Designing a minibinder against MraZ

The target was the transcriptional regulator MraZ from Gammaproteobacteria.

Target sequence: MFRGVQHINLDAKGRLSVPARQRESLVEIGAGRVVVSIDTQTHCLVIYPLPEWERVERDIQGLPTLNPAVKRFQRLVLGYASDLELDGNGRVLLPAALREYARLEKRAVLVGQGNKLELWSDDLWAAECEEALTAGEAEMPAELMELKL

Starting binder sequence: SRLIKRLRNIVERLIQKVRENPEKRGYEKELKKLEKQVQQLEKEAKEAGDDEEAIERIRREHRSLYREYFDIAYRSGVISSQYLKFARIIIANI

Predicted complex (target, then binder):
Amino acid sequence: MFRGVQHINLDAKGRLSVPARQRESLVEIGAGRVVVSIDTQTHCLVIYPLPEWERVERDIQGLPTLNPAVKRFQRLVLGYASDLELDGNGRVLLPAALREYARLEKRAVLVGQGNKLELWSDDLWAAECEEALTAGEAEMPAELMELKL
Amino acid sequence: SRLIKRLRNIVERLIQKVRENPEKRGYEKELKKLEKQVQQLEKEAKEAGDDEEAIERIRREHRSLYREYFDIAYRSGVISSQYLKFARIIIANI
């Protein structure tokens, strides 16, 4: 189970150093093997432990392909998917196509999303947060406003 | 840098809101002080370059100025206490 937000740096070659807590979970769940693909609605990357990806992949492949939007989704998510492994120092080299999609430079943000991690450029993560802050109270769904925090 | 500009914009909008309501005009001085702080932070962000210590200080100050904005918006009655709680959670993760 992945939770929290952590600011991190990529190195000059595009290697992601996974923080210790998330690294321990990735090793526990998938022996350090991961699949990285994209989110189709935002310019962030999605990192799955390999067993979780295999489950997601089966679900994606089972979708009805007569719908062009479904076919496009399958093409992009399966096509971008890269099978990667953490090295001995907990790092993984992100392919250039994935870094370009997410507009990754040096500063990035790793976001826990339950069964997966998201990887955002620092600027795009801050923009996502600020959009939520500046959308205004009137635009908040009633369910969220009734949630006891 | 772009995100500090957005904070500046919402501060300007809140200034306009408090000017339009006589009962809230007492917050205008506080907001103008905040506006100057945001403008100064924006200048510092443009000058920071690759200085990691400066970048991290600017991030902390950016969060601090957002907290101050939302505190004033709450105290002036523009937002609810529930929305202030949401904002504080999001701010912590900028």

All structures and binding outcomes here were computed, and none has been tested by experiment.

We began with the binder mutations Leu7Tyr and Ile89Val. Leu7, in helix 1, had no stable target contact, while Ile89, in helix 4, rested against the target's Leu149. Predicted affinity fell. Tyr7 only grazed the target's Glu130, and the shorter Val89 lost Leu149. That lost hydrophobic contact may have mattered, though neither mutation was tried alone.

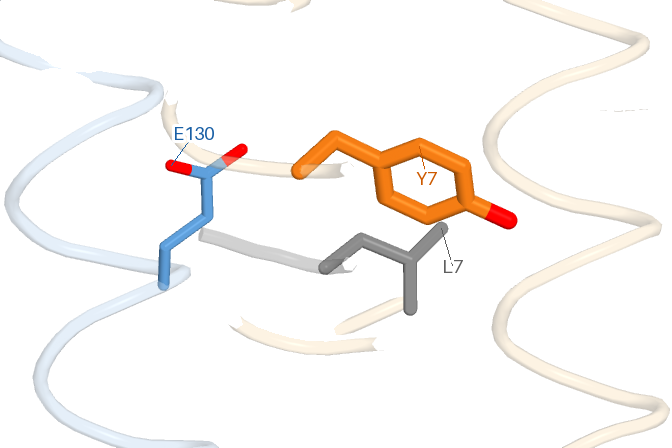
Leu7Tyr near Glu130, with the old side chain in gray, the new one in orange and target residues in blue. Only one of the repeated predictions is pictured each time, with dashes for its possible hydrogen bonds; the discussion ignores those that don't recur across predictions.

Again from the starting design came Ile91Gln, in helix 4, where the isoleucine lay against the target's Leu133. The calculation disfavored it. Glutamine still reached Leu133, but a polar amide was probably a poorer partner for that greasy side chain.

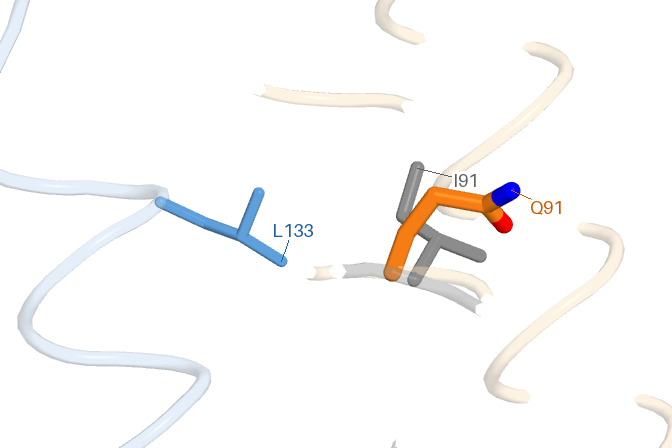
Ile91Gln beside the target's Leu133.

Glu52Asp shortened a helix 3 residue that formed a salt bridge with the target's Lys106. Predicted affinity rose, and this design became the current lead. Asp52 paired with both Lys106 and Arg107, as did the binder's nearby Asp50, while the binder's Arg59 no longer sat close to the like-charged Arg107. The shorter acid apparently let the charges around this basic patch arrange themselves better.

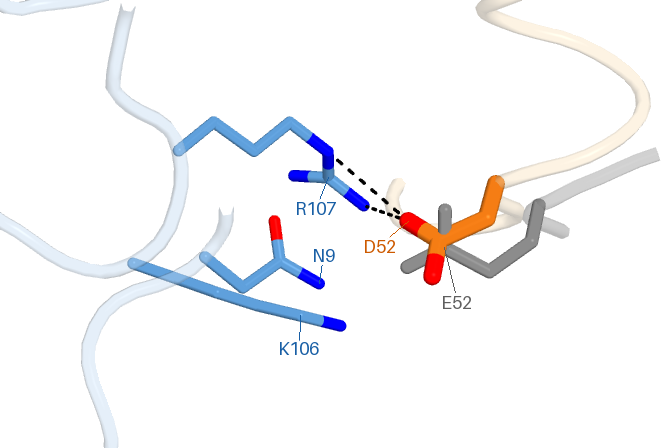
Glu52Asp with the target's Asn9, Lys106 and Arg107.

Tyr83Phe removed a hydroxyl in helix 4. In the current lead, Tyr83 hydrogen-bonded to the backbone of the target's Gly136 and nestled against Gly136, Glu137, Met140 and Met145. Predicted affinity was essentially unchanged, so tyrosine stayed. Phenylalanine gave up the hydrogen bond but kept the packing, suggesting that the ring mattered more than the hydroxyl.

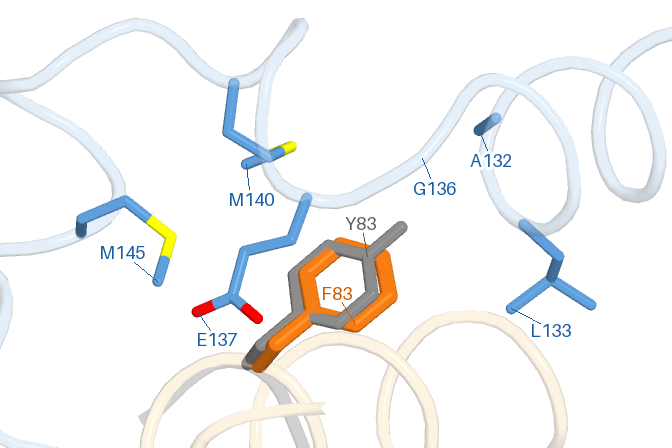
Tyr83Phe among target residues including Gly136, Glu137, Met140 and Met145.

The next design combined Val78Arg and Ser80Lys in the loop before helix 4. Val78 brushed the target's Glu137, and Ser80 hydrogen-bonded to it through both backbone and side chain. The pair was strongly disfavored by the calculation. The binder could not be placed reliably, so no new contacts could be read. Positive charges near a glutamate might seem attractive, but these long side chains may have disrupted a close fit that relied on serine.

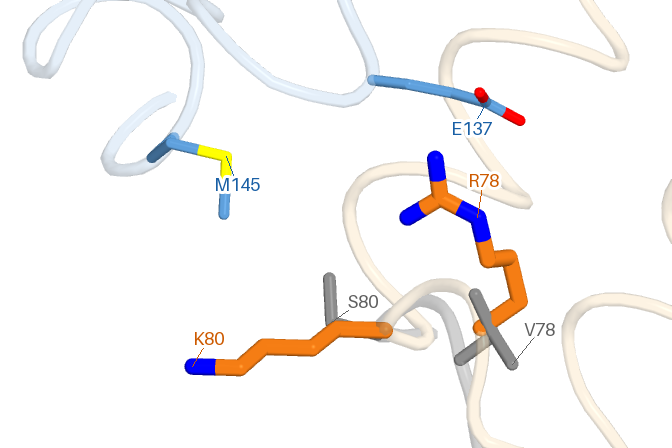
Val78Arg and Ser80Lys with the target's Glu137 and Met145.

Tyr83Leu exchanged the ring lying against the target's Gly136, Glu137, Met140 and Met145 for a branched aliphatic group. Predicted affinity fell sharply. Leucine held on to Glu137 alone, and hydrogen bonds from the binder's Arg59 to His7 and Gln82 to Leu147 disappeared. Hydrophobicity seemed insufficient without the reach and flat face of a ring.

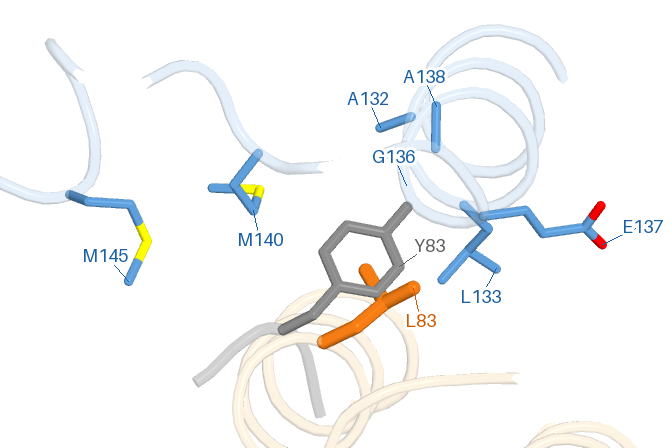
Tyr83Leu with target residues including Gly136, Glu137, Met140 and Met145.

Ile79Val trimmed a loop residue that made only glancing contact with the target's Glu137. The calculation was largely indifferent, and the current lead stood. Valine skimmed Glu137 in the same way, so the missing methyl group probably did little. The binder's Tyr83 lost its hydrogen bond to Gly136, again at no evident cost.

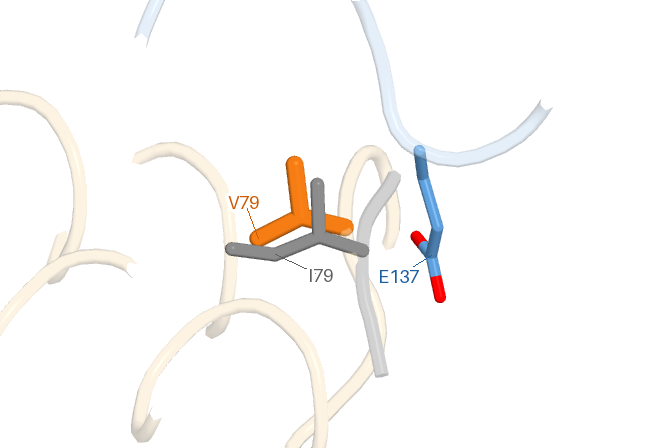
Ile79Val beside the target's Glu137.

Then came Leu7Met with Asn93Ser. Leu7 now lightly touched the target's Glu130, while Asn93, in helix 4, leaned on Val5 and made a backbone hydrogen bond to Trp125. The calculation favored this design, making it the current lead. Met7 had no lasting target contact. Ser93 kept the hydrogen bond and packed against Trp125 instead of Val5, and the binder's Lys85 reached Leu149. A smaller residue may have seated helix 4 better, though methionine could also have contributed indirectly.

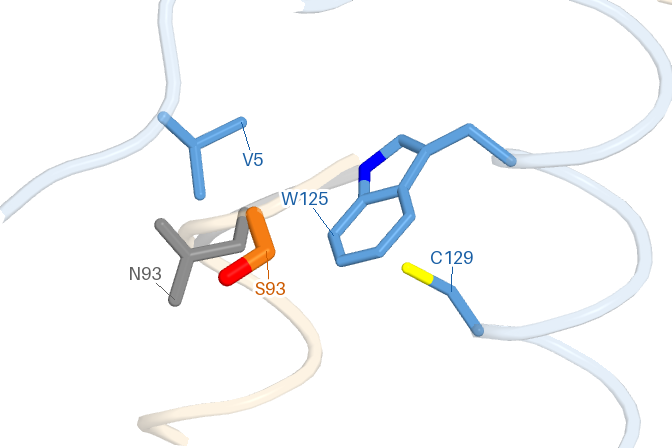
Asn93Ser with the target's Val5, Trp125 and Cys129.

Tyr83His and Ile89Leu altered two helix 4 residues, the ring against the target's Gly136, Glu137, Met140 and Met145, and the isoleucine against Leu149. There was a steep fall in predicted affinity. Leu89 retained Leu149, but His83 lost Gly136 and Met145, and contacts shifted in helices 1 and 3. The smaller, more polar ring was the likelier cause, although this design could not separate the two.

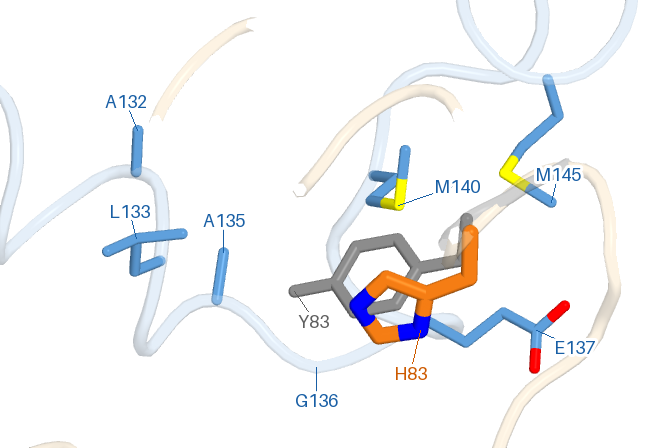
Tyr83His with target residues including Gly136, Glu137, Met140 and Met145.

Phe70Ile replaced a helix 3 ring that rested on the target's Leu133. It was disfavored by the calculation. Isoleucine made no consistent target contact, probably because it was too short to span the gap.

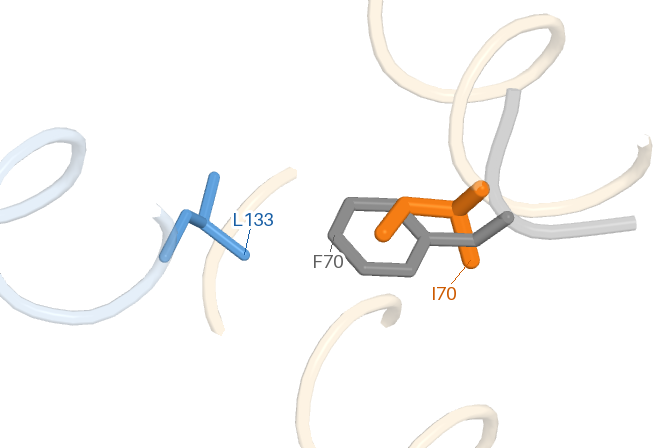
Phe70Ile near the target's Leu133.

Ile4Tyr and Arg6Tyr went in together near the binder's N-terminus. Ile4 grazed the target's Glu130, and Arg6 lay along Glu130 and Glu131. Predicted affinity declined. Tyr4 found no stable partner, Tyr6 touched Glu130 and Thr134, and the binder's His62 lost its hydrogen bond to Glu130. The bulky rings may have suited this acidic surface poorly, but their separate effects were unknown.

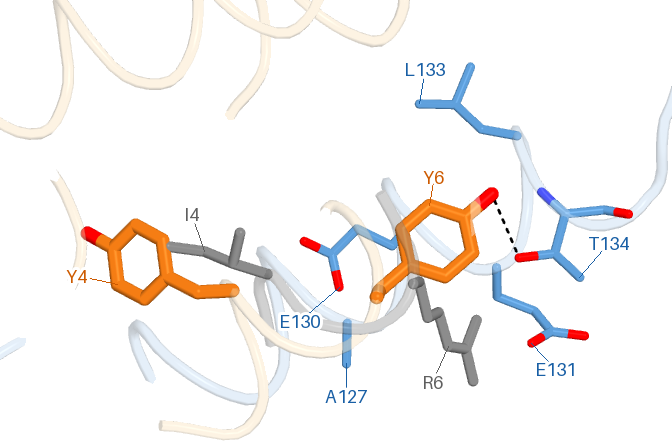
Ile4Tyr and Arg6Tyr with target residues including Glu130, Glu131 and Thr134.

Ala87Arg enlarged a helix 4 residue that just reached the target's Leu133. Predicted affinity dropped steeply. Arginine packed against Leu133 and hydrogen-bonded to the backbones of Ala132, Leu133 and Ala135, yet the binder's distant Asp52 lost its salt bridge to Lys106. Fitting a large charged group into this space probably displaced the binder, at a cost the new bonds could not repay.

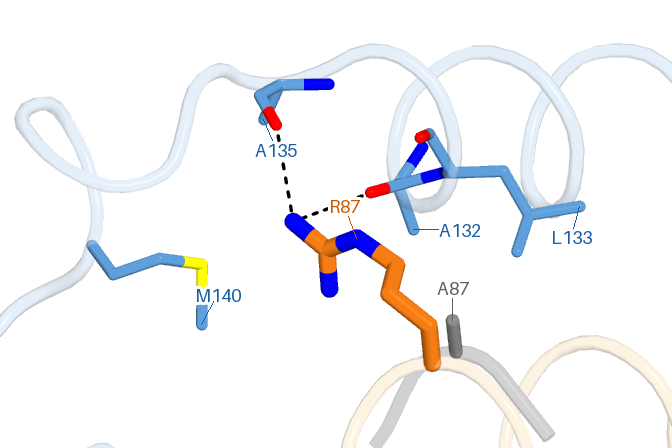
Ala87Arg with the target's Ala132, Leu133, Ala135 and Met140.

Arg6Asn returned to the helix 1 arginine lying along the target's Glu130 and Glu131. Predicted affinity held about level, and the mutation was not kept. Asparagine touched only Glu130, suggesting that neither arginine's charge nor its length was essential here.

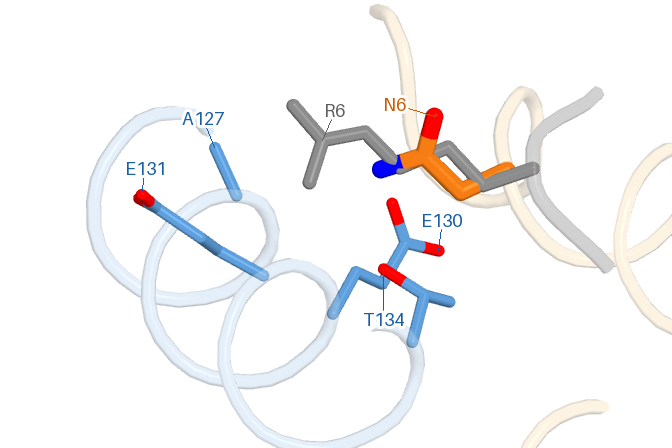
Arg6Asn with the target's Ala127, Glu130, Glu131 and Thr134.

Phe70Leu was paired with Ile79Phe. Phe70 sat against the target's Leu133, and Ile79 skimmed Glu137. The calculation disfavored the combination. Phe79 packed against Glu137, but Leu70 lost Leu133, and the binder's Asp50 let go of Arg107. Since isoleucine had also fallen short at position 70, losing that ring was a plausible cause.

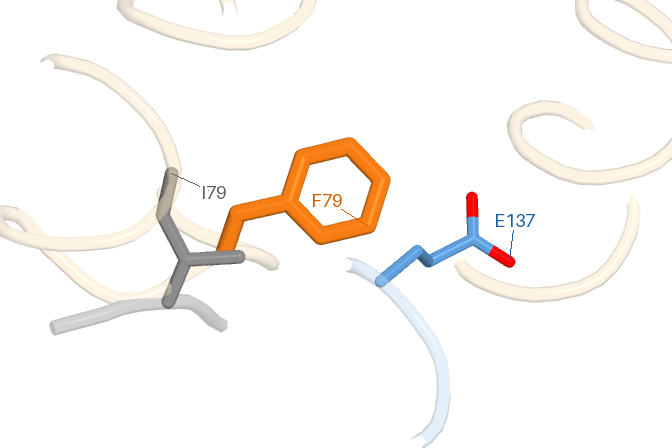
Ile79Phe beside the target's Glu137.

Another design joined Leu3Phe and Ile10Val. Leu3, just before helix 1, touched the target's Ala126 and Ala127, while Ile10, within that helix, touched Thr134. Predicted affinity rose, giving a new current lead. Phe3 rested on Ala126 alone and Val10 kept Thr134. The binder's Lys5 and Arg6 gained backbone hydrogen bonds to Glu130, and Arg6 reached Thr134. Helix 1 seemed to have settled more snugly, through either mutation or both.

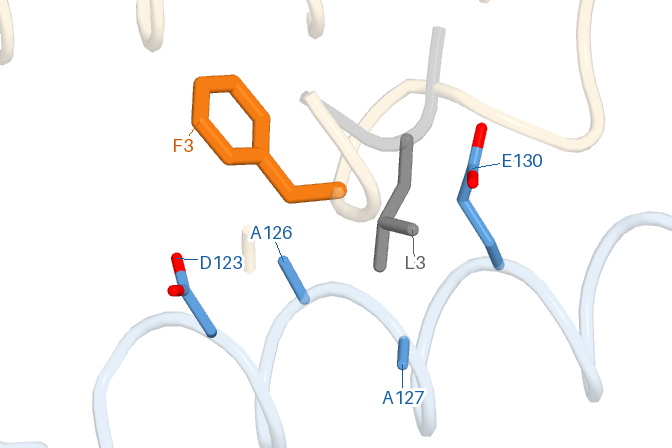
Leu3Phe with the target's Asp123, Ala126, Ala127 and Glu130.

Ser64Glu was combined with Tyr83Leu. Ser64, in helix 3, had no persistent target contact, whereas Tyr83 still lay against the target's Gly136, Glu137, Met140 and Met145. The calculation heavily disfavored this design. Glu64 gained no partner, and Leu83 again kept only Glu137. Leucine's earlier result on its own suggested that it explained most of the loss.

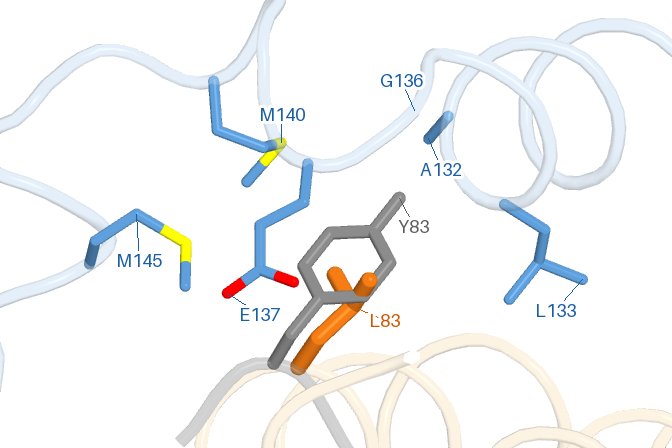
Tyr83Leu with the target's Ala132, Leu133, Gly136, Glu137, Met140 and Met145.

The best design overall carried Leu3Phe, Leu7Met, Ile10Val, Glu52Asp and Asn93Ser. Its predicted affinity was far above that of the starting design, and its interface was modeled with confidence.

Final binder sequence: SRFIKRMRNVVERLIQKVRENPEKRGYEKELKKLEKQVQQLEKEAKEAGDDDEAIERIRREHRSLYREYFDIAYRSGVISSQYLKFARIIIASI

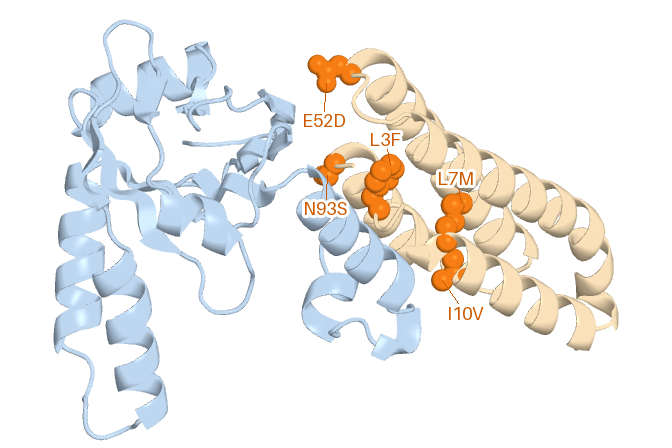
The final complex, with the target in pale blue, the binder in pale orange and the mutated side chains as orange spheres.

So what did MraZ want from a binder? The predictions favored a tyrosine or phenylalanine at binder position 83, against the target's Gly136, Glu137, Met140 and Met145. Around the target's Leu133, they favored a phenylalanine at 70, a hydrophobic residue at 91 and a small one at 87. At the target's Lys106 and Arg107, they favored aspartate at 52, working alongside Asp50. The best design also kept Ser80 bonded to Glu137 and Ile89 against Leu149, while its Ser93, Met7, Phe3 and Val10 were favored only as members of pairs.

The calculations argued against aliphatic replacements for the rings at 70 and 83, glutamine at 91 and arginine at 87. They also disfavored the design with histidine at 83 and the one with long basic residues at 78 and 80. Positions 6 and 79 tolerated smaller side chains, but designs with added rings there fared worse.